Interviewer: The target is a DUF6950 family protein from Sinorhizobium, possibly just one domain of it: MRETLAQFIAANSAMPWTPGGAVDCCLALAEWAIWLGYPDPAAHLRGAYEPGQGQLDILARYGGALPLVASCAAAIGGRPVAVPEIGNIGVVGSARNPLRQFGVIHDGHSWLTRTPTGWTTVSAKALGIWKI

The starting antibody Fv, numbered sequentially along each chain, is: VH: QVQLQHSGGGLEQPGGSLRISCAASGFDFSNSQMSWVRQAPGKGLQWVSTIKGRGGTTHYADSVRGRFTVSRDTSKNMVYLQMNSLRVEDTALYYCVKLDIFDDFWGQGTLVTVSS VL: DIQMTQSPATLSVSPGETVTLSCRASQSLYDFFAWYRHKAGQAPMILVSGANLLDSGAPARFSGSGYGTEFTLTITSLQSEDFAVYYCLQILADPYTFGQGTKVEVK

Co-folded model of the target and the binder:
Amino acid sequence: MRETLAQFIAANSAMPWTPGGAVDCCLALAEWAIWLGYPDPAAHLRGAYEPGQGQLDILARYGGALPLVASCAAAIGGRPVAVPEIGNIGVVGSARNPLRQFGVIHDGHSWLTRTPTGWTTVSAKALGIWKI
Amino acid sequence: QVQLQHSGGGLEQPGGSLRISCAASGFDFSNSQMSWVRQAPGKGLQWVSTIKGRGGTTHYADSVRGRFTVSRDTSKNMVYLQMNSLRVEDTALYYCVKLDIFDDFWGQGTLVTVSS
Amino acid sequence: DIQMTQSPATLSVSPGETVTLSCRASQSLYDFFAWYRHKAGQAPMILVSGANLLDSGAPARFSGSGYGTEFTLTITSLQSEDFAVYYCLQILADPYTFGQGTKVEVK
């Protein structure tokens, strides 16, 4: 798992970031699922929105990043867990603004999130965790 | 709950040195980036420096590079700003800030005054 | 470094008015953008994160919009505590940078 995740992070960090925003950090989790051999759990979202307002409409439709990621995790048989392990996917949220939620992958020590410049560590409240 | 407690500050002469400190609690300090932001009297907010989490890099505004050093002590949950070769222009209220893409939390600030 | 340019520099308005502040970035930020209100003698207060997400501690009369290089903050029914300086902030790339500020003052 550790070597597989490291290879994914290296490969995915080289990919362009488009069209950005909270939905795109959740799509990075779908890329991880594809890397592990699952069917694309987010196929219905690709090309389905415009940057800016379109991504906000997707988030509003699902009620935020947490329900969106939970829906995608369930579609590939992901199992909710309480304690994160390496390779687990999750959603973390702002301590002050819970509507600011991001998709994350656990590296065994920290949560990682995809930003336009690559993957970075983050510290925030875990709102949901899935083993896939 | 997040707390950022300032210490240090005070009056110094041009060319002098001062260290200001920030004690952090209520979050995963070792993985968090920490920043110093200042406001000089009658001026806007200015980013001063950032230290990244997990042995990450340090970054500085051009106006302080080579004179200021940001550091952390993970065992004590402390962030430091060592200010050398102080100038009158460094007179400001200095904030310790947990500032990232998810959250921001600001300390109360500590005043640094540099005058003859 | 990413340059952040706010307009107007100063805005003179009466209480109860609706105002819109602008911030332009020198490159696309996507939504890695925040608005702050800064009242003298207090720490800066975040109003909006992610370009359009109202902070839970911010009054409902504030709203943000924008994506990429152009962002706005709207304040409806301006209150006495809203006469302050407003800053935009980019958090996409180090070093993080503030705009120069917009001062909102009583007409």
């Amino acid at each position: 798992m550790r070597e597989t995740l490291a290879q994914f992070i290296a490969a995915n960090s080289a990919m362009p970031w488009t069209p950005g925003g909270a939905v795109d950090c959740c799509l990075a989790l779908a890329e991880w699922a594809i890397w592990l051999g699952y069917p694309d759990p987010a196929a219905h979202l690709r090309g389905a929105y415009e940057p800016g307002q379109g991504q906000l409409d997707i988030l509003a439709r699902y009620g935020g990043a947490l329900p969106l990621v939970a829906s995608c995790a369930a579609a590939i048989g992901g199992r909710p867990v309480a304690v994160p392990e390496i390779g687990n996917i999750g959603v973390v949220g702002s301590a002050r603004n819970p509507l600011r939620q991001f998709g994350v992958i656990h590296d065994g020590h920290s949560w990682l999130t995809r930003t336009p410049t690559g993957w970075t560590t983050v510290s925030a409240k875990a709102l949901g965790i899935w083993k896939i | 709950q997040v707390q950022l407690q300032h210490s240090g500050g005070g009056l110094e002469q041009p060319g002098g040195s001062l260290r200001i400190s920030c004690a952090a609690s209520g979050f995963d300090f070792s993985n968090s980036q920490m920043s110093w932001v200042r406001q000089a009297p009658g001026k806007g907010l200015q980013w001063v420096s950032t230290i990244k989490g997990r042995g990450g890099t340090t970054h500085y505004a051009d106006s302080v590079r080579g004179r200021f050093t940001v550091s952390r002590d993970t065992s004590k949950n402390m962030v430091y700003l060592q200010m050398n070769s102080l100038r009158v222009e460094d007179t400001a209220l200095y904030y310790c800030v947990k500032l990232d893409i998810f959250d921001d939390f600001w300390g109360q600030g500590t005043l640094v005054t540099v005058s003859s | 470094d990413i340059q952040m340019t706010q307009s107007p520099a100063t805005l003179s308005v009466s209480p109860g008015e609706t105002v819109t502040l602008s911030c332009r970035a020198s490159q696309s930020l996507y939504d890695f953008f925040a608005w702050y209100r800064h009242k003298a003698g207090q720490a800066p207060m975040i109003l909006v994160s992610g370009a359009n997400l109202l902070d839970s501690g911010a009054p409902a009369r504030f709203s943000g919009s924008g994506y990429g290089t152009e962002f706005t903050l709207t304040i409806t029914s301006l209150q006495s505590e809203d006469f302050a300086v407003y800053y935009c902030l980019q958090i996409l790339a180090d070093p993080y940078t503030f705009g120069q500020g917009t001062k909102v003052e009583v007409k």

Designer: Every structure and binding effect discussed here is computed rather than measured.

Interviewer: What happens with VH Asp100His in CDR-H3 and VL Leu53Phe in CDR-L2?

Designer: They bring a predicted gain and are both kept. VH Asp100 has no steady contact, whereas histidine hydrogen-bonds to target Thr120 and the Thr121 backbone. The larger VL Phe53 extends leucine's contact with target Arg100 to Asn97 and Leu99. Either mutation could be responsible.

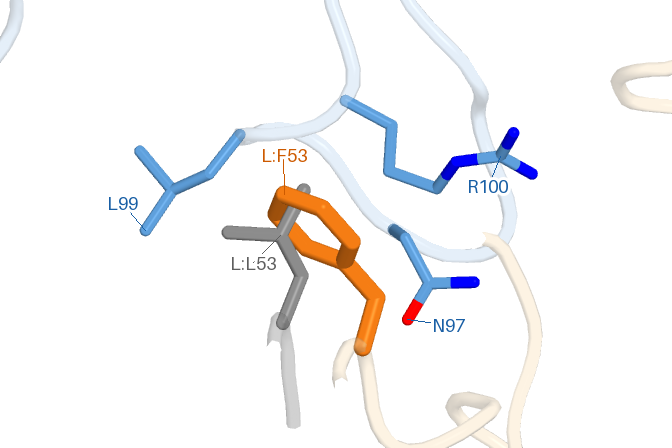
VL Leu53Phe is shown with the old side chain gray, the new one orange, and target Asn97, Leu99 and Arg100 blue. Only one of the repeated predictions is pictured each time, with dashes for its possible hydrogen bonds; the text goes by what most predictions agree on, which may be fewer bonds.

Interviewer: And VL Tyr30Arg in CDR-L1, with VL Gly50Asn in CDR-L2?

Designer: Predicted affinity is far lower, and no reliable pose emerges. VL Tyr30 normally rests against target Trp17 and Pro116, rings that suit an aromatic partner, while VL Gly50 only grazes target Arg100. Lost ring packing or crowding by asparagine might explain it.

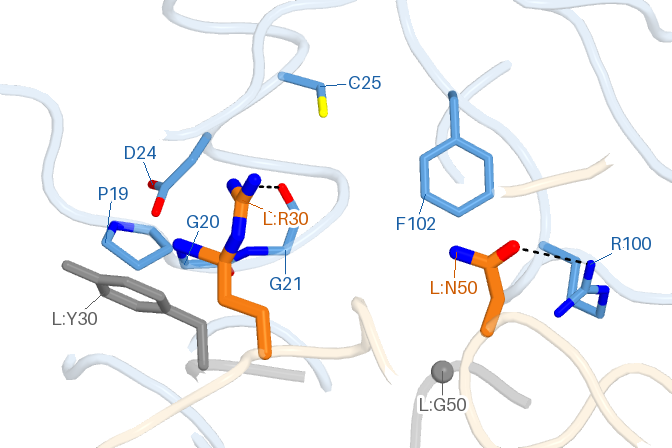
VL Tyr30Arg and Gly50Asn are shown with target Pro19, Asp24, Arg100 and Phe102.

Interviewer: What if VL Tyr30Arg accompanies VH Phe105His in CDR-H3?

Designer: Again it ranks far worse, with no dependable placement. VH Phe105 has only a marginal contact with target Arg96 to lose. Suspicion falls on the shared VL Tyr30Arg, though neither step isolates it.

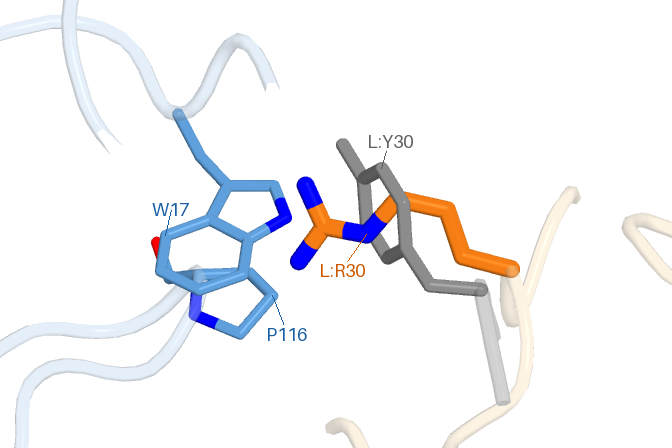
VL Tyr30Arg is laid onto the earlier pose beside target Trp17 and Pro116.

Interviewer: How about VL Phe32Tyr in CDR-L1 and VL Phe53Pro?

Designer: That variant is a poorer predicted binder. Tyrosine preserves the packing on target Thr115 and Pro116. Proline gains a backbone hydrogen bond to target Arg100 but loses target Asn97, and CDR-H3 sheds some packing too. Proline may reshape its loop, but the two effects can't be separated.

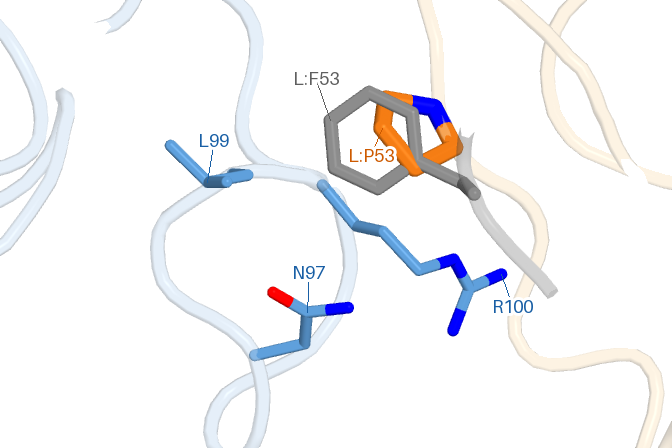
VL Phe53Pro is shown with target Asn97, Leu99 and Arg100.

Interviewer: What about VH Asn31Thr in CDR-H1 with VL Asp55Tyr in CDR-L2?

Designer: The predicted loss is large, and the complex becomes uncertain. In the best design so far, VH Asn31 hydrogen-bonds to target Ser110, and VL Asp55 forms a salt bridge with target Arg96. Tyrosine cannot supply that charge, which is one plausible cause.

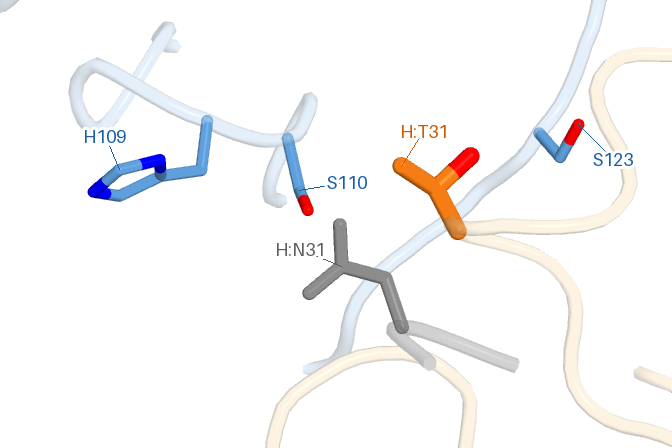
VH Asn31Thr is shown with target His109, Ser110 and Ser123.

Interviewer: What does VH Phe102Arg do, in CDR-H3?

Designer: It ranks far worse, without a trustworthy pose. The phenylalanine fills a largely nonpolar patch involving target Val92, Ser94, Arg100, Phe102 and Ala124. Burying a positive charge there, beside another arginine, is probably costly.

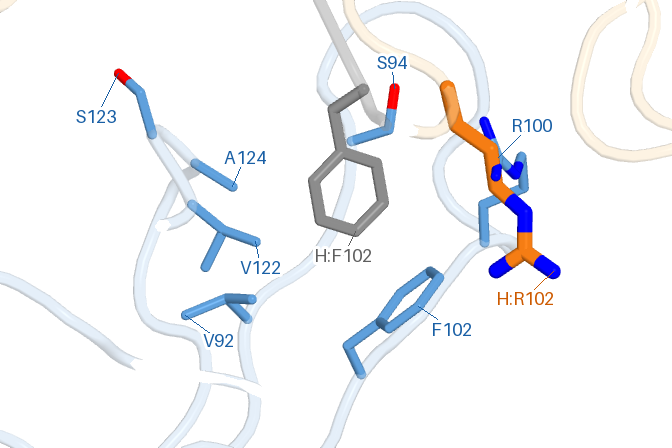
VH Phe102Arg is laid onto the earlier pose among target Val92, Arg100, Phe102 and Ala124.

Interviewer: And VL Phe53Glu?

Designer: Predicted affinity falls sharply, leaving no clear binding arrangement. Glutamate might seem a match for target Arg100, but the ring it replaces also covers target Asn97 and Leu99. This spot apparently values nonpolar surface over an opposite charge.

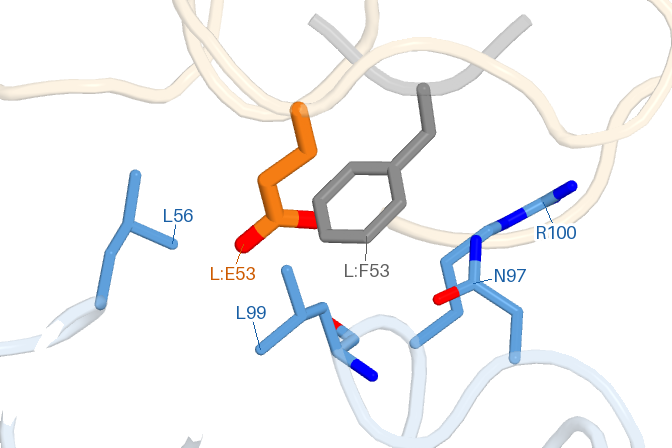
VL Phe53Glu is shown with target Leu56, Asn97, Leu99 and Arg100.

Interviewer: How does VL Asp55Thr fare?

Designer: It is a much poorer predicted binder, with no settled pose. Neutral threonine cannot keep the salt bridge to target Arg96. This mutation comes alone, and the tyrosine variant agrees, so the negative charge seems important.

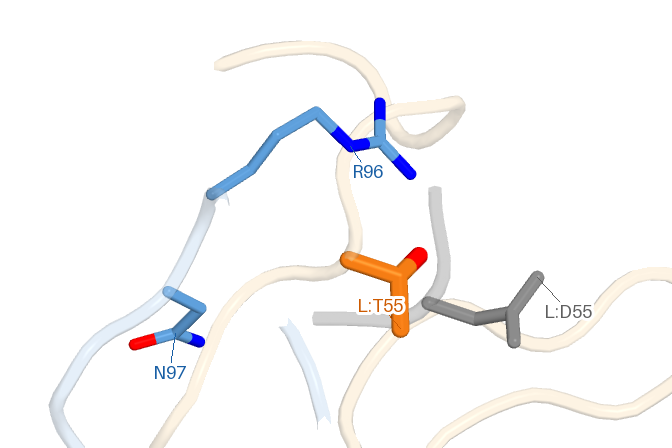
VL Asp55Thr is shown with target Arg96 and Asn97.

Interviewer: What about VL Tyr30Thr with VL Leu92Arg in CDR-L3?

Designer: They give a large predicted loss and no reliable complex. The original tyrosine and leucine both lean on target Pro116, also reaching target Trp17 and Thr117 respectively. Shrinking one and charging the other may strip that nonpolar cover.

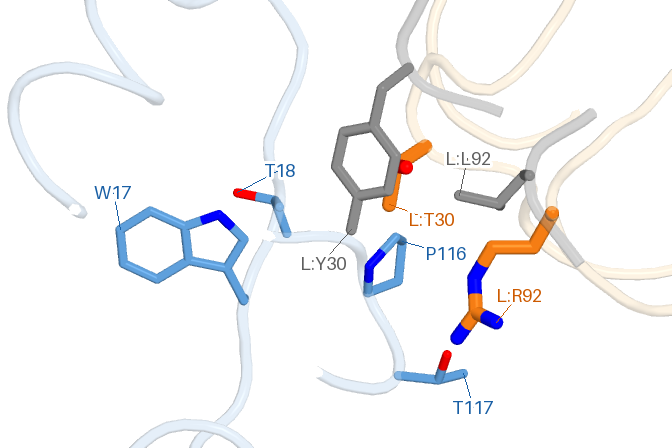
VL Tyr30Thr and Leu92Arg are shown with target Trp17, Pro116 and Thr117.

Interviewer: And VH Phe102Val with VH Asp104Glu, both in CDR-H3?

Designer: Predicted affinity is higher, so both carry forward. Valine gives up target Val92 and Arg100 but stays against Ser94, Phe102 and Ala124. VH Asp104 hardly reaches target Arg96, while the longer glutamate forms a salt bridge with it. A compact hydrophobic residue seems sufficient at VH 102, though the credit can't be divided.

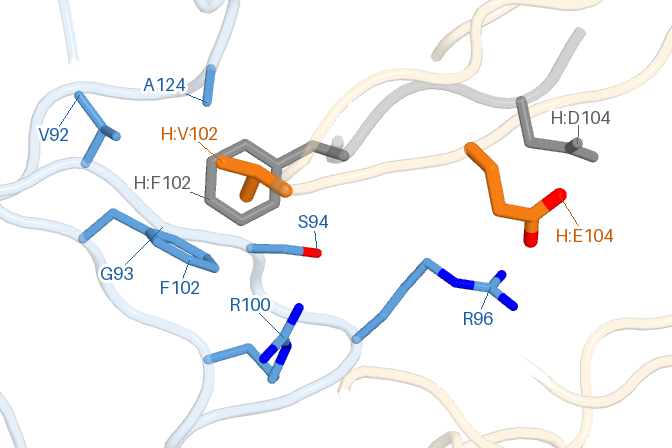
VH Phe102Val and Asp104Glu are shown with target Ser94, Arg96, Phe102 and Ala124.

Interviewer: What does VL Tyr30Lys do?

Designer: It ranks worse. Lysine finds a hydrogen bond to the target Thr18 backbone but abandons Trp17 and Pro116, and VL Phe32 loses target Trp17 too. The new bond apparently cannot repay the ring packing, which fits the arginine and threonine variants.

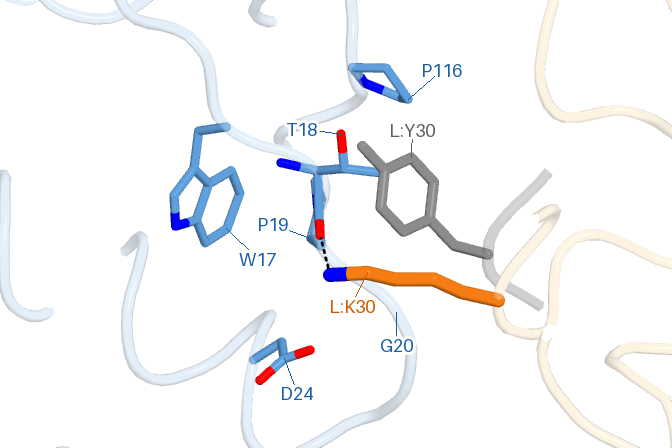
VL Tyr30Lys is shown with target Trp17, Thr18 and Pro116.

Interviewer: How about VH Arg54His in CDR-H2 and VL Ser56Ala in CDR-L2?

Designer: Predicted affinity is about the same, and neither is kept. Histidine loses the arginine's hydrogen bond and packing with target His109. Alanine drops the serine's side-chain contacts with target Arg96 but retains the bond between their backbones. Both original side chains look dispensable, unless opposing effects cancel.

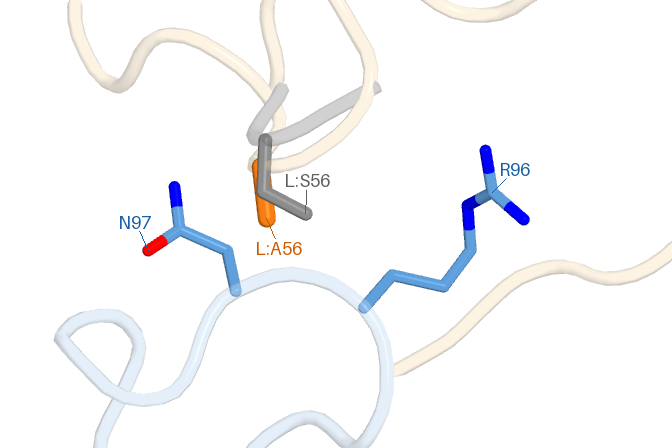
VL Ser56Ala is shown with target Arg96 and Asn97.

Interviewer: And VL Ala51Ile, in CDR-L2?

Designer: It is a better predicted binder and becomes the best design so far. Alanine makes no steady contact, but isoleucine reaches target Gly52 and the helix residue Leu56. The added nonpolar packing is the likely benefit, although contacts also shift around target Arg96.

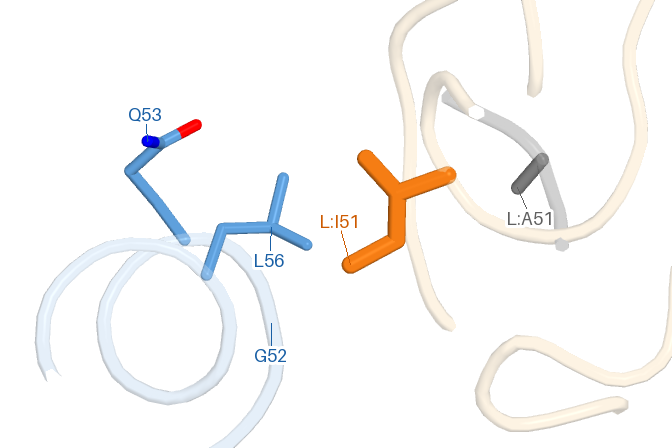
VL Ala51Ile is shown with target Gly52, Gln53 and Leu56.

Interviewer: What about the framework mutation VL Ser49Gln?

Designer: Its ranking hardly moves, so serine stays. Glutamine still touches target Arg100 but loses serine's hydrogen bond to it. VH Ile101 gains a backbone bond to that same arginine, perhaps compensating.

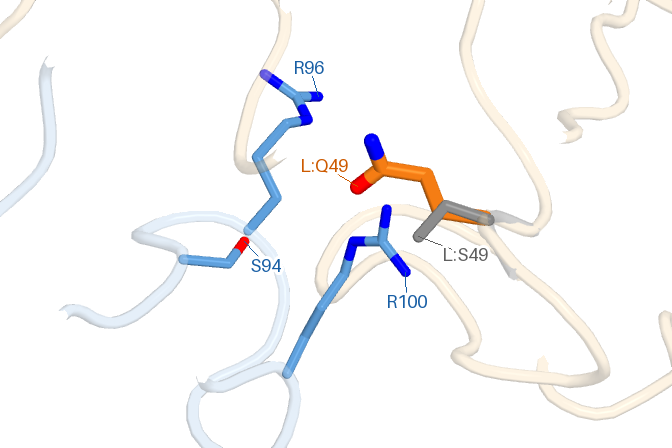
VL Ser49Gln is shown with target Ser94, Arg96 and Arg100.

Interviewer: And VH Asn31Ser with VH Glu104Asp?

Designer: There is no clear predicted gain or loss, and neither is adopted. Serine trades asparagine's bond to the target His109 backbone for bonds to target Ser110 and Thr121. Glutamate by now packs against target Arg96, and aspartate makes a salt bridge there, each with a backbone bond. Either acid seems workable.

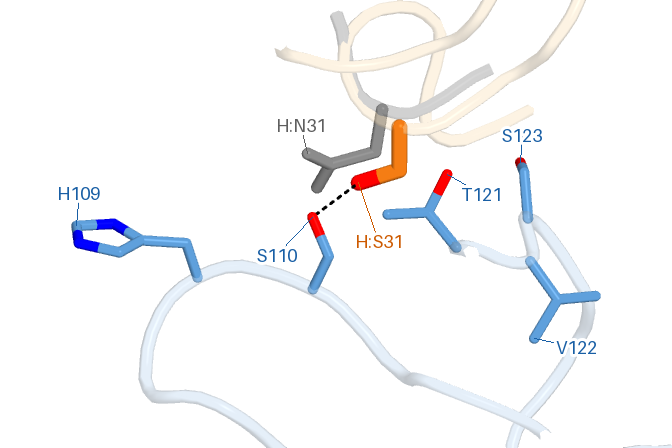
VH Asn31Ser is shown with target His109, Ser110 and Thr121.

Interviewer: How does VH Val102Gln fare?

Designer: Predicted affinity is much lower. Glutamine still touches target Phe102 and gains a backbone bond to target Ser94, but loses valine's packing on target Gly93, Ser94, Val122 and Ala124. As with arginine, a polar side chain appears ill-suited to this patch.

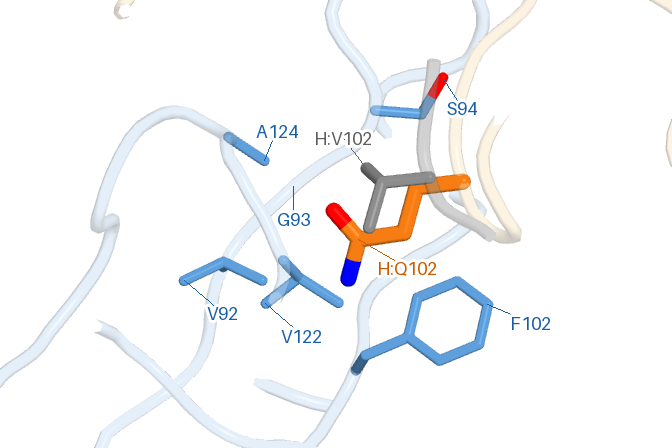
VH Val102Gln is shown with target Gly93, Ser94, Phe102, Val122 and Ala124.

Interviewer: And VH Asp103Phe, in CDR-H3?

Designer: That brings a large predicted loss, with no credible pose. The aspartate hydrogen-bonds to target Ser94 and the Ala95 backbone. A phenyl ring cannot replace those bonds and may be too bulky.

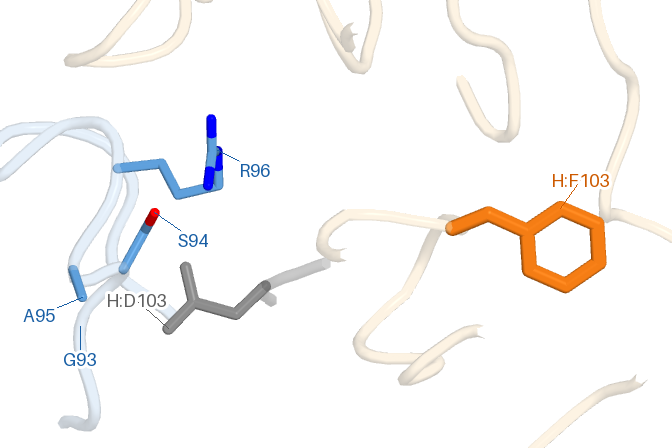
VH Asp103Phe is laid onto the earlier pose beside target Ser94, Ala95 and Arg96.

Interviewer: Which design is best overall?

Designer: The one carrying VH Asp100His, Phe102Val and Asp104Glu, with VL Ala51Ile and Leu53Phe. It ranks far better than the start, and its interface is confidently predicted.

Its sequence is: VH: QVQLQHSGGGLEQPGGSLRISCAASGFDFSNSQMSWVRQAPGKGLQWVSTIKGRGGTTHYADSVRGRFTVSRDTSKNMVYLQMNSLRVEDTALYYCVKLHIVDEFWGQGTLVTVSS VL: DIQMTQSPATLSVSPGETVTLSCRASQSLYDFFAWYRHKAGQAPMILVSGINFLDSGAPARFSGSGYGTEFTLTITSLQSEDFAVYYCLQILADPYTFGQGTKVEVK

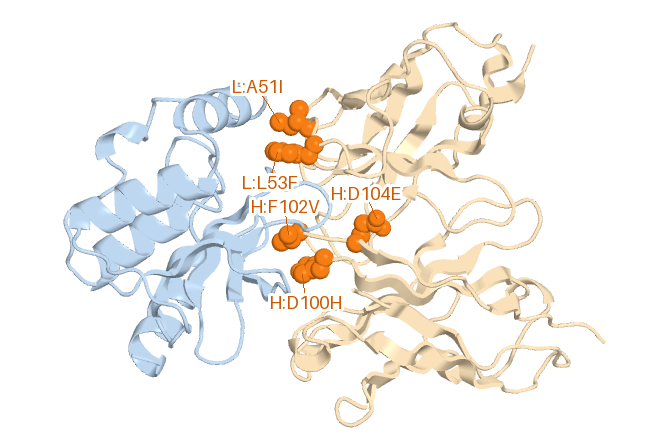
The final complex shows the target pale blue, the binder pale orange, and side chains differing from the start as orange spheres.

Interviewer: So what does this target want from a binder?

Designer: The predictions favor nonpolar packing in several places: valine or phenylalanine at VH 102 against target Phe102 and Ala124, tyrosine at VL 30 against target Trp17 and Pro116, isoleucine at VL 51 against target Leu56, and phenylalanine at VL 53 over target Leu99 and Arg100.

Along the target loop from Ser94 to Arg96, they favor acids: aspartate at VL 55 and VH 103, and either acid at VH 104. Histidine at VH 100 appears to suit target Thr120, though it is never changed alone. VH 31, VH 54, VL 49 and VL 56 seem more forgiving.

They disfavor polar or charged replacements at VH 102, VL 30 and VL 53, removing the charge at VL 55, and a bulky ring at VH 103. In these models, a new hydrogen bond does not make up for lost nonpolar packing.